# Edits to a nanobody against a Planctomycete-type cytochrome c domain protein

The target is a Cytochrome C Planctomycete-type domain-containing protein from unclassified Gammaproteobacteria.

Target sequence: MRHRRSIFGSLILSATVLVLSACDKAPPEPQVSFSKDVQPILARHCLECHAGGEGTKASGLKLTNYDEVMQGTKFGPVIKPGDSLSSTLMILVEGRANSAINMPHGDRPPLSAEEIKTLRLWIEQGAKNN

Starting nanobody, numbered sequentially along the chain: QVQLQESGGGLVQPGGSLRLSCTASESISSFDSVGWYRQISGKERELVARIITSDGRIDYSDSVKGRFTITRDNTKNTVYLQMNSLKRGDTAVYYCNALRRIRGLFDLIWGQGTQVTVSS

The two are predicted to dock like this:
């Protein structure tokens, strides 16, 4: 007579993931690819003059491949990895210099805001050969 | 070598106005461009306004167009930013900037920055 079930109260609290102030759900920064994203922009806007043409003769700059882009002009680099504001490429395509030397030169249309953003992000991400 | 000195930052209420000044140690006409950038806390430095000295073209960011006005006084080597209708989102460190060409390269020159705080 009498079935008593022994109920052991488990006091094991489940580990609670606390919401720390460092709960970063930062969206993934889009990685910009040189081969897929940057090189087409350079080809569309720059290579008429910077693949051995008039722009190359004036400055030594060729923009046909990664190594040439990073080599820059006869005066020095046009890319400062990690620093788009100081990169000569960005200075000129954003129209920050004298109107006579900004790029693209002459009557050619400027790069779009999205193309500028792509170049800026690539440089800020380290201007990698990716 | 080239020095840029900002002044005129401070605390202001929303809807208020401030005028920033930037005095250069050289003639403003010797730069390819002069202007203002700002850094909102936690964000990258962004354009506010720029003058291209060769033809006087002025570029404004969309966020300030119609509210901010950039001007220069070549006789005082000074660039001004008149900031009207200030919003809390305009709170930032404001940097004077000059672009100088040296031997086919560019030198990007920054001031020390001046804090603008818009709060009620």
């Amino acid at each position: 007579m009498r079935h008593r079930r022994s109920i052991f109260g488990s006091l094991i609290l489940s580990a609670t993931v606390l919401v720390l102030s460092a709960c970063d759900k930062a969206p993934p920064e889009p990685q910009v690819s040189f081969s897929k994203d940057v090189q087409p922009i350079l080809a569309r806007h720059c290579l008429e003059c910077h693949a051995g043409g008039e722009g190359t003769k004036a400055s030594g700059l060729k923009l046909t491949n990664y190594d040439e882009v990073m080599q820059g002009t006869k005066f020095g680099p046009v890319i400062k990895p990690g620093d788009s504001l100081s990169s000569t490429l960005m200075i000129l395509v954003e129209g920050r210099a004298n109107s006579a030397i900004n790029m693209p030169h002459g009557d050619r249309p400027p790069l779009s805001a999205e193309e500028i953003k792509t170049l800026r992000l690539w440089i800020e991400q380290g201007a990698k050969n990716n | 070598q080239v020095q840029l000195q900002e002044s005129g930052g401070g605390l202001v209420q929303p809807g208020g106005s401030l005028r920033l000044s930037c005095t250069a140690s050289e003639s403003i006409s010797s730069f390819d461009s002069v202007g203002w950038y700002r850094q909102i806390s936690g964000k990258e430095r962004e354009l506010v306004a720029r003058i291209i000295t060769s033809d006087g073209r002025i570029d404004y960011s969309d966020s300030v167009k119609g509210r901010f006005t950039i001007t220069r006084d070549n006789t005082k080597n000074t660039v001004y930013l008149q900031m009207n209708s200030l919003k809390r989102g305009d709170t930032a460190v404001y940097y004077c900037n000059a672009l100088r060409r040296i031997r086919g390269l560019f030198d990007l020159i920054w001031g020390q920055g001046t804090q603008v705080t818009v709060s009620s």

All structures and effects on binding described here are computational predictions, not measurements.

## Trial 1: R50Q, I52L and S54T

These CDR2 edits are together predicted to strengthen binding, and the variant becomes the parent sequence. Binder Arg50 lay against target Arg96, pairing two positive charges, whereas neutral Gln50 hydrogen-bonds to the backbone of target Gly95. Leu52 only grazes the loop where Ile52 met Arg96, and Thr54 trades a hydrogen bond to the target's Ser99 backbone for contact with its Asn98.

Binder Tyr37 gains a hydrogen bond to Arg96, while binder Asp32 and Arg57 lose theirs to the target backbone. Relief of charge repulsion is a plausible cause of the gain, although no edit is isolated.

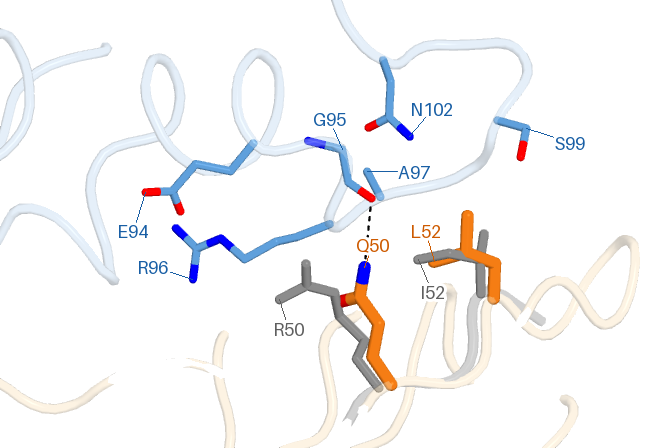
I52L and R50Q near target Gly95, Arg96 and Ala97, with old side chains in gray, new ones in orange and target residues in blue. Here and below, any dashes link polar atoms that lie close in one sampled model; the description keeps to bonds found in a majority of the models.

## Trial 2: L52G, D55G and F106Y

This combination is predicted to be very harmful and is discarded. No reliable bound structure emerges. In the parent sequence, Asp55 hydrogen-bonds to target Ser99, and Phe106 of CDR3 sits among target Thr88, Ile91, Leu92, Ala97 and Ile101. Tyrosine brings a hydroxyl to that largely nonpolar patch, while the glycines remove side chains and may loosen CDR2. Any of these could be responsible.

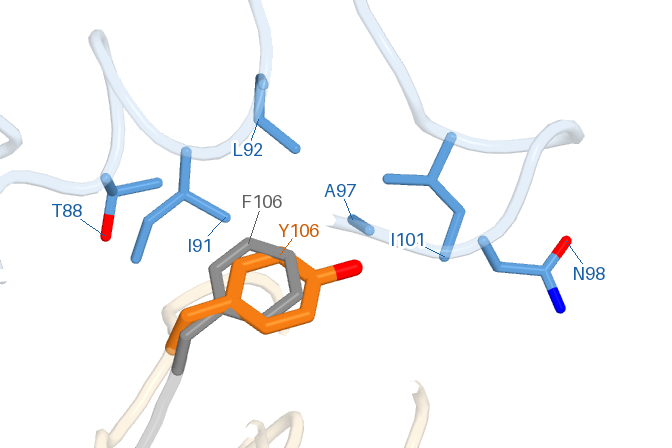
F106Y among target Thr88, Ile91, Leu92, Ala97 and Ile101.

## Trial 3: L52E and L105R

The pair is predicted to weaken binding severely, so the parent sequence stays. Binder Leu52 brushed the target loop around Arg96, and Leu105 in CDR3 rested on target Phe75. The variant cannot be placed with confidence. Both edits put a charge where a hydrophobic side chain met the target, which may be costly at either site.

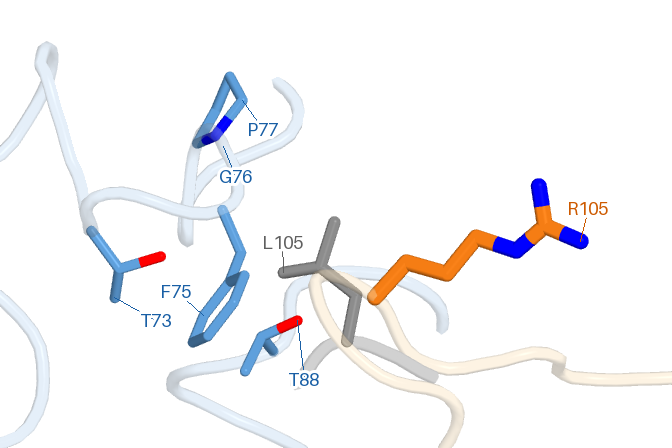
L105R near target Thr73, Phe75 and Gly76, with the variant laid onto the parent's pose.

## Trial 4: R57N

R57N is predicted to be harmless but brings no gain, and it is not kept. Arginine and asparagine at this CDR2 position both make only glancing contact with target Ser99, which probably explains the tolerance. Elsewhere, binder Leu108 loses contact with target Ser86.

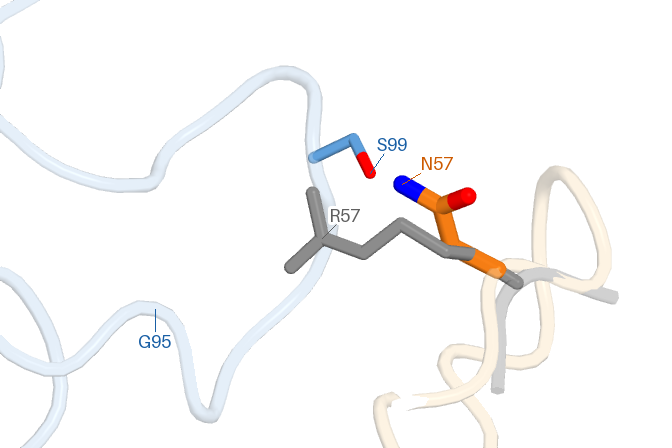
R57N near target Gly95 and Ser99.

## Trial 5: L99W

A large loss of binding is predicted for L99W, which is dropped. Leu99 in CDR3 fits against target Ile91, Arg96 and Ala97, where a helix meets a loop. With tryptophan, no dependable complex is modelled. The side chain is still hydrophobic, so the likelier problem is a rigid ring too large for the space.

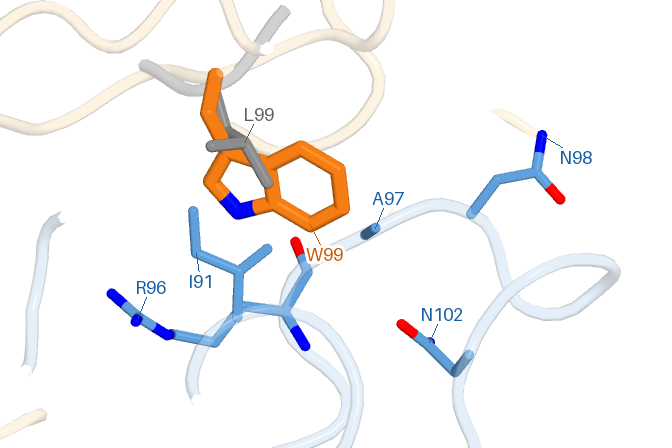
L99W near target Ile91, Arg96 and Ala97, with the variant laid onto the parent's pose.

## Trial 6: V34M and R101M

Predicted binding is essentially unchanged by these edits, and neither is carried forward. Position 34 in CDR1 makes no consistent contact with the target as valine or methionine. In CDR3, Met101 lies against the target's Ile101 as Arg101 did, suggesting that this contact needs no charge.

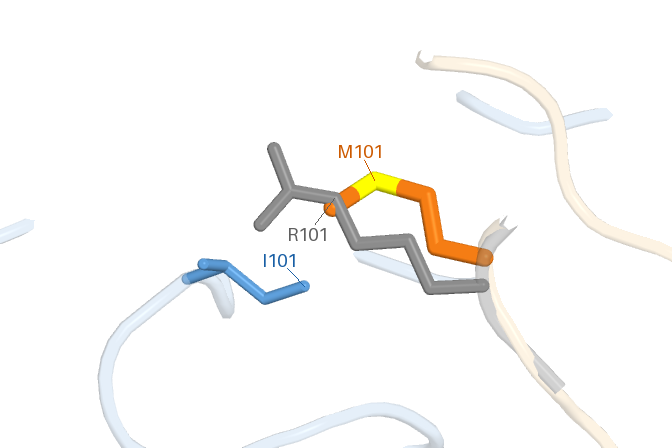
R101M beside target Ile101.

## Trial 7: R101I

R101I is predicted to be helpful and joins the parent sequence. The shorter isoleucine only skims target Ala97 and Ile101. Binder Tyr37 gains close contact with target Arg96, but binder Leu99 draws away from target Ile91 and Arg96, and binder Phe106 from Ala97. These contacts do not explain the improvement, and loss of the charge did not help in trial 6.

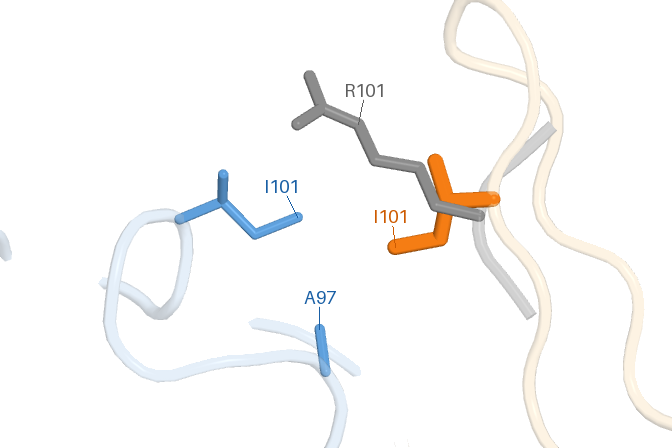
R101I near target Ala97 and Ile101.

## Trial 8: L108R

This CDR3 edit is predicted to weaken binding sharply and is not retained. Binder Leu108 sat against Ser86 and Ile91 on the target's helical surface, and the arginine variant has no trustworthy bound position. A long cationic side chain may be hard to fit there, especially with target Arg96 nearby.

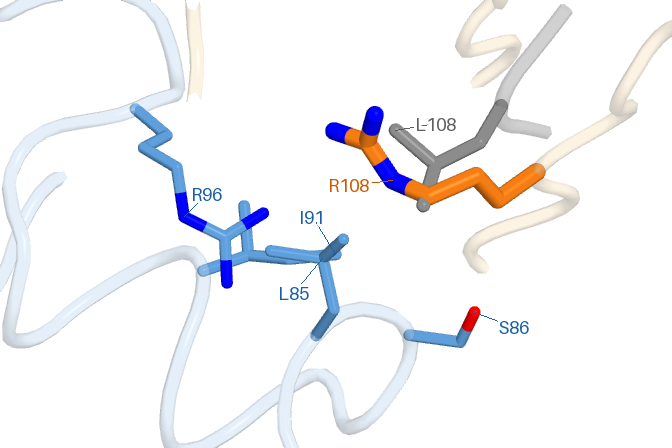
L108R near target Leu85, Ser86, Ile91 and Arg96.

## Trial 9: L52N, D55S and F106Y

Together these edits are predicted to be highly harmful, leaving the parent sequence in place. Its Leu52 contacts target Asn98, its Asp55 hydrogen-bonds to target Ser99, and its Phe106 covers target Thr88, Ile91 and Leu92. Polar residues in CDR2 yield a convincing complex no more than the glycines of trial 2 did. F106Y is common to both trials, but so is the loss of Leu52 and Asp55, so the cause remains open.

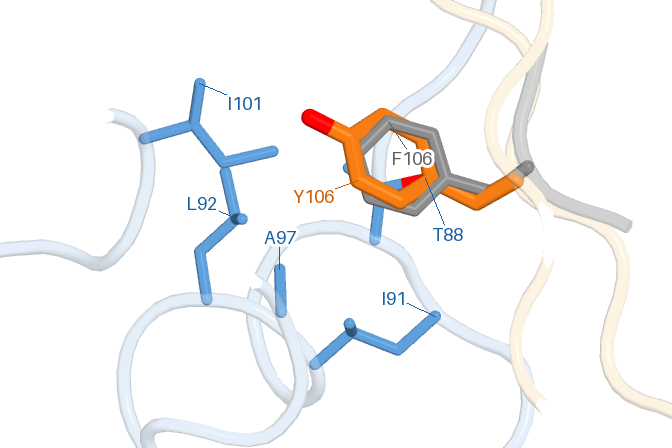
F106Y beside target Thr88, Ile91 and Leu92.

## Trial 10: L52I and L108A

Stronger binding is predicted for this pair, and both edits pass into the parent sequence. The restored Ile52 reaches target Ala97 as well as Asn98, while Ala108 keeps contact with target Ser86 but gives up Ile91.

The nanobody also settles differently. Its Gln50 meets target Arg96, its Thr54 hydrogen-bonds to target Asn98, and its Arg57 bonds to the target's Gly95 backbone. Binder Asp32 and Ser33 lose hydrogen bonds, and Tyr37 lies less snugly against Arg96. A smaller residue at 108 may let CDR2 seat better, though the two edits cannot be separated.

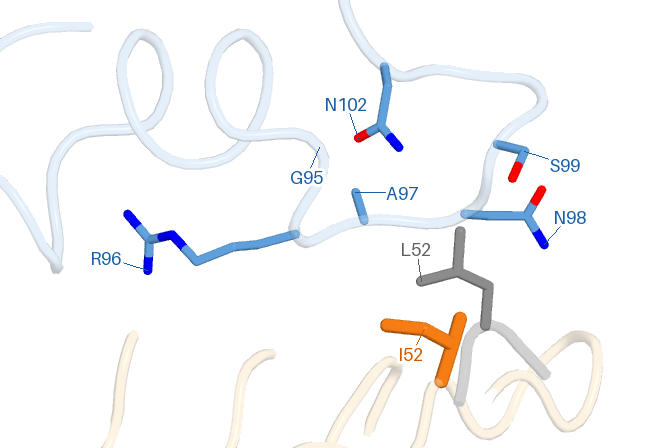
L52I near target Arg96, Ala97 and Asn98.

## Trial 11: T54S, G104D and L105V

The set is predicted to be neutral for binding and is not adopted. Binder Ser54 preserves the hydrogen bond to target Asn98. In CDR3, where Gly104 only brushed target Thr88, Asp104 hydrogen-bonds to target Thr73 and contacts Phe75. Val105 keeps leucine's contacts with target Phe75 and Gly76 but falls short of Thr88. The gains and losses may cancel.

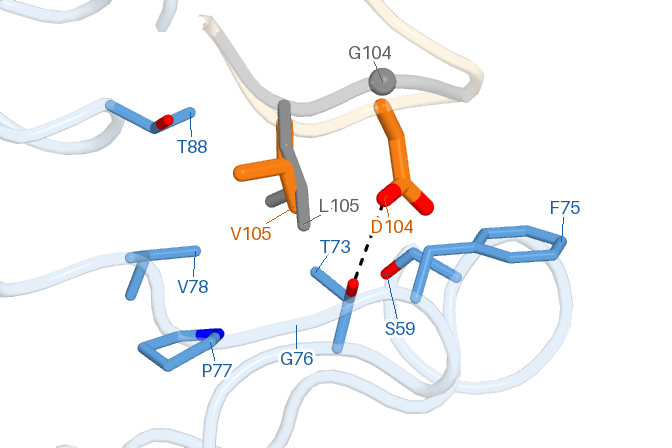
L105V and G104D near target Thr73, Phe75, Gly76 and Thr88.

## Trial 12: Q50R, T54A and I101R

These edits are predicted to weaken binding, and the parent sequence is retained. Binder Arg50 again places a positive charge beside target Arg96. Ala54 touches target Asn98 but has no hydroxyl to bond with it, while binder Arg101 makes fuller contact with target Ile101 than isoleucine did. Hydrogen bonds also disappear from binder Tyr37 to target Arg96, and from binder Arg57 to target Ser99 and the Ala97 backbone. Repulsion and lost polar contacts could both contribute.

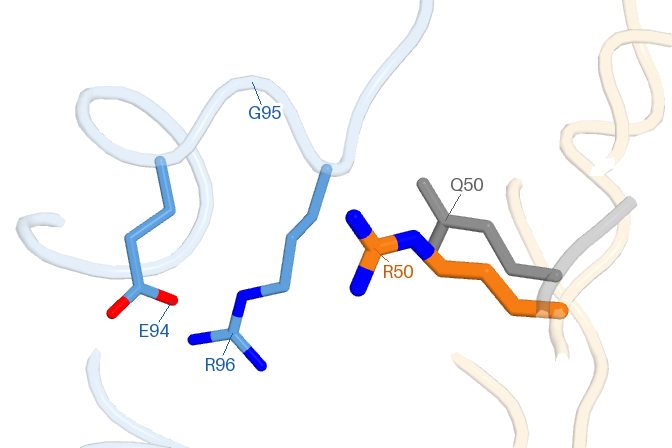
Q50R near target Glu94, Gly95 and Arg96.

## Trial 13: I52D

On its own, I52D is predicted to be very harmful, and it is discarded. Aspartate keeps contact with target Asn98 but loses Ala97. Binder Thr54 and Arg57 lose their hydrogen bonds to target Asn98 and Ser99, respectively, and new contacts from binder Tyr37 and Leu99 to target Arg96 do not compensate. Despite the nearby positive charge of Arg96, this site appears to prefer a nonpolar side chain.

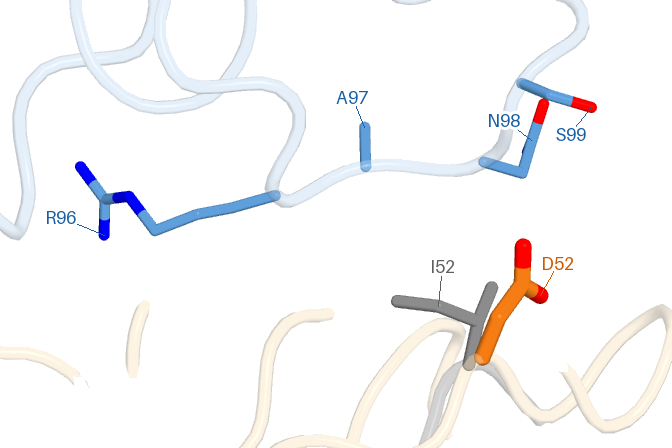
I52D near target Arg96, Ala97, Asn98 and Ser99.

## Trial 14: I101M

I101M is predicted to strengthen binding and enters the parent sequence. The longer, flexible methionine rests against target Ile101, which the binder's isoleucine only grazed, although binder Phe106 loses some contact with target Thr88. Better nonpolar contact may contribute. However, methionine showed no advantage over arginine in trial 6, alongside V34M, so the benefit may depend on the surrounding sequence and pose.

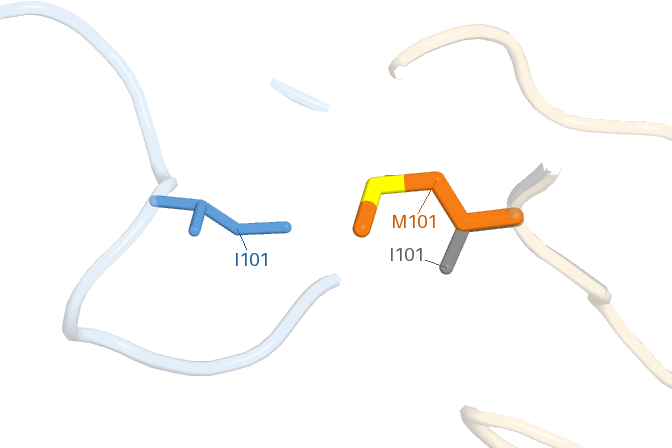
I101M beside target Ile101.

## Trial 15: Q50K and L99Y

The prediction for this pair is a severe weakening of binding, so neither edit is kept. Binder Gln50 contacted target Arg96 and binder Leu99 contacted target Ile91, but the variant gives no credible complex. Lysine returns a positive charge to position 50, and tyrosine puts a large ring where tryptophan was poorly tolerated. Either could account for the loss.

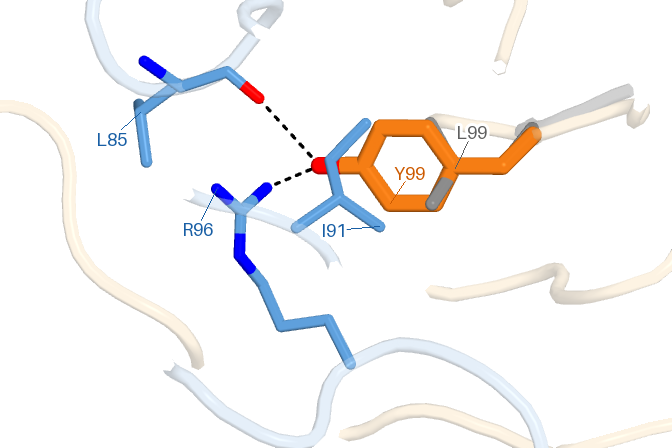
L99Y near target Leu85, Ile91 and Arg96.

## Trial 16: G104F and L105Q

These CDR3 edits are predicted to be harmful and are set aside. Binder Phe104 reaches target Ser59 and Phe75. Gln105 stays against target Phe75 and Gly76 and hydrogen-bonds to Thr73 and the Gly76 backbone. It loses target Thr88, which binder Phe106 regains. The added contacts do not explain the decline, which might reflect the cost of shielding a polar amide from water or of constraining the loop.

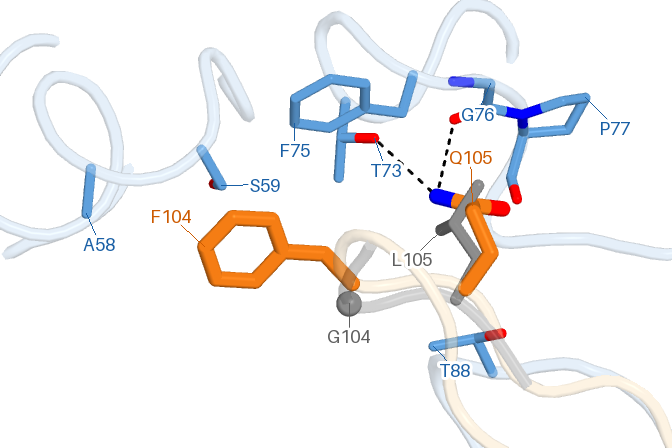
L105Q and G104F near target Ser59, Thr73, Phe75 and Gly76.

## Trial 17: Q50R and I52V

Weaker binding is predicted for this pair, and the parent sequence stands. Binder Arg50 once more sits beside the positive charge of target Arg96. Val52, one carbon smaller than isoleucine, makes only light contact with target Ala97 and Asn98. Repulsion and a looser fit are both plausible causes.

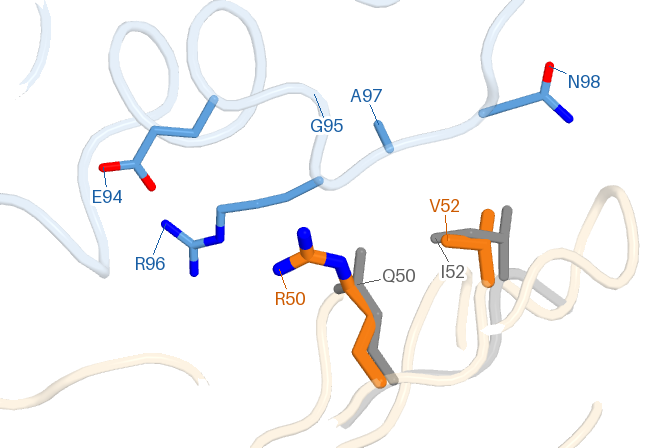
I52V and Q50R near target Arg96, Ala97 and Asn98.

## Final design

The best design is the variant from trial 14, which differs from the start by R50Q, S54T, R101M and L108A. It is predicted to bind far more strongly than the starting nanobody, with a confidently modelled interface.

Final sequence: QVQLQESGGGLVQPGGSLRLSCTASESISSFDSVGWYRQISGKERELVAQIITTDGRIDYSDSVKGRFTITRDNTKNTVYLQMNSLKRGDTAVYYCNALRMIRGLFDAIWGQGTQVTVSS

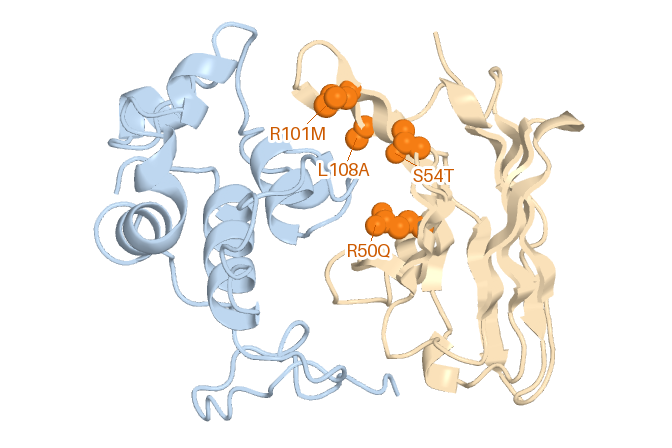
The final complex, with the target in pale blue, the binder in pale orange and side chains that differ from the start as orange spheres.

## What the predictions favor against this target

On the target's helical surface, the predictions favor nonpolar side chains of fitting size. Binder Phe106 contacts target Ile91, Leu92, Ala97 and Ile101, while binder Leu99 meets Ile91 and the small Ala108 meets Ser86. Framework Tyr37, Arg45 and Trp110, which were never varied, cover target Leu85. At the neighboring loops, binder Leu105 lies on target Phe75 and binder Met101 on target Ile101.

Along the target loop from Gly95 to Ser99, the favored CDR2 has neutral Gln50 beside Arg96, Ile52 against Ala97 and Asn98, and a hydroxyl at position 54 to bond with Asn98. Binder Arg57 adds hydrogen bonds to this loop in the final pose, although it was replaceable earlier.

Single edits argue against aspartate at binder position 52, tryptophan at 99 and arginine at 108. Combined edits give less certain warnings against a positive charge at 50, charged or polar residues at 105, tyrosine at 99 or 106, and loss of Asp55. Extra contacts around target Thr73 and Phe75 bring no predicted gain in the combinations tried.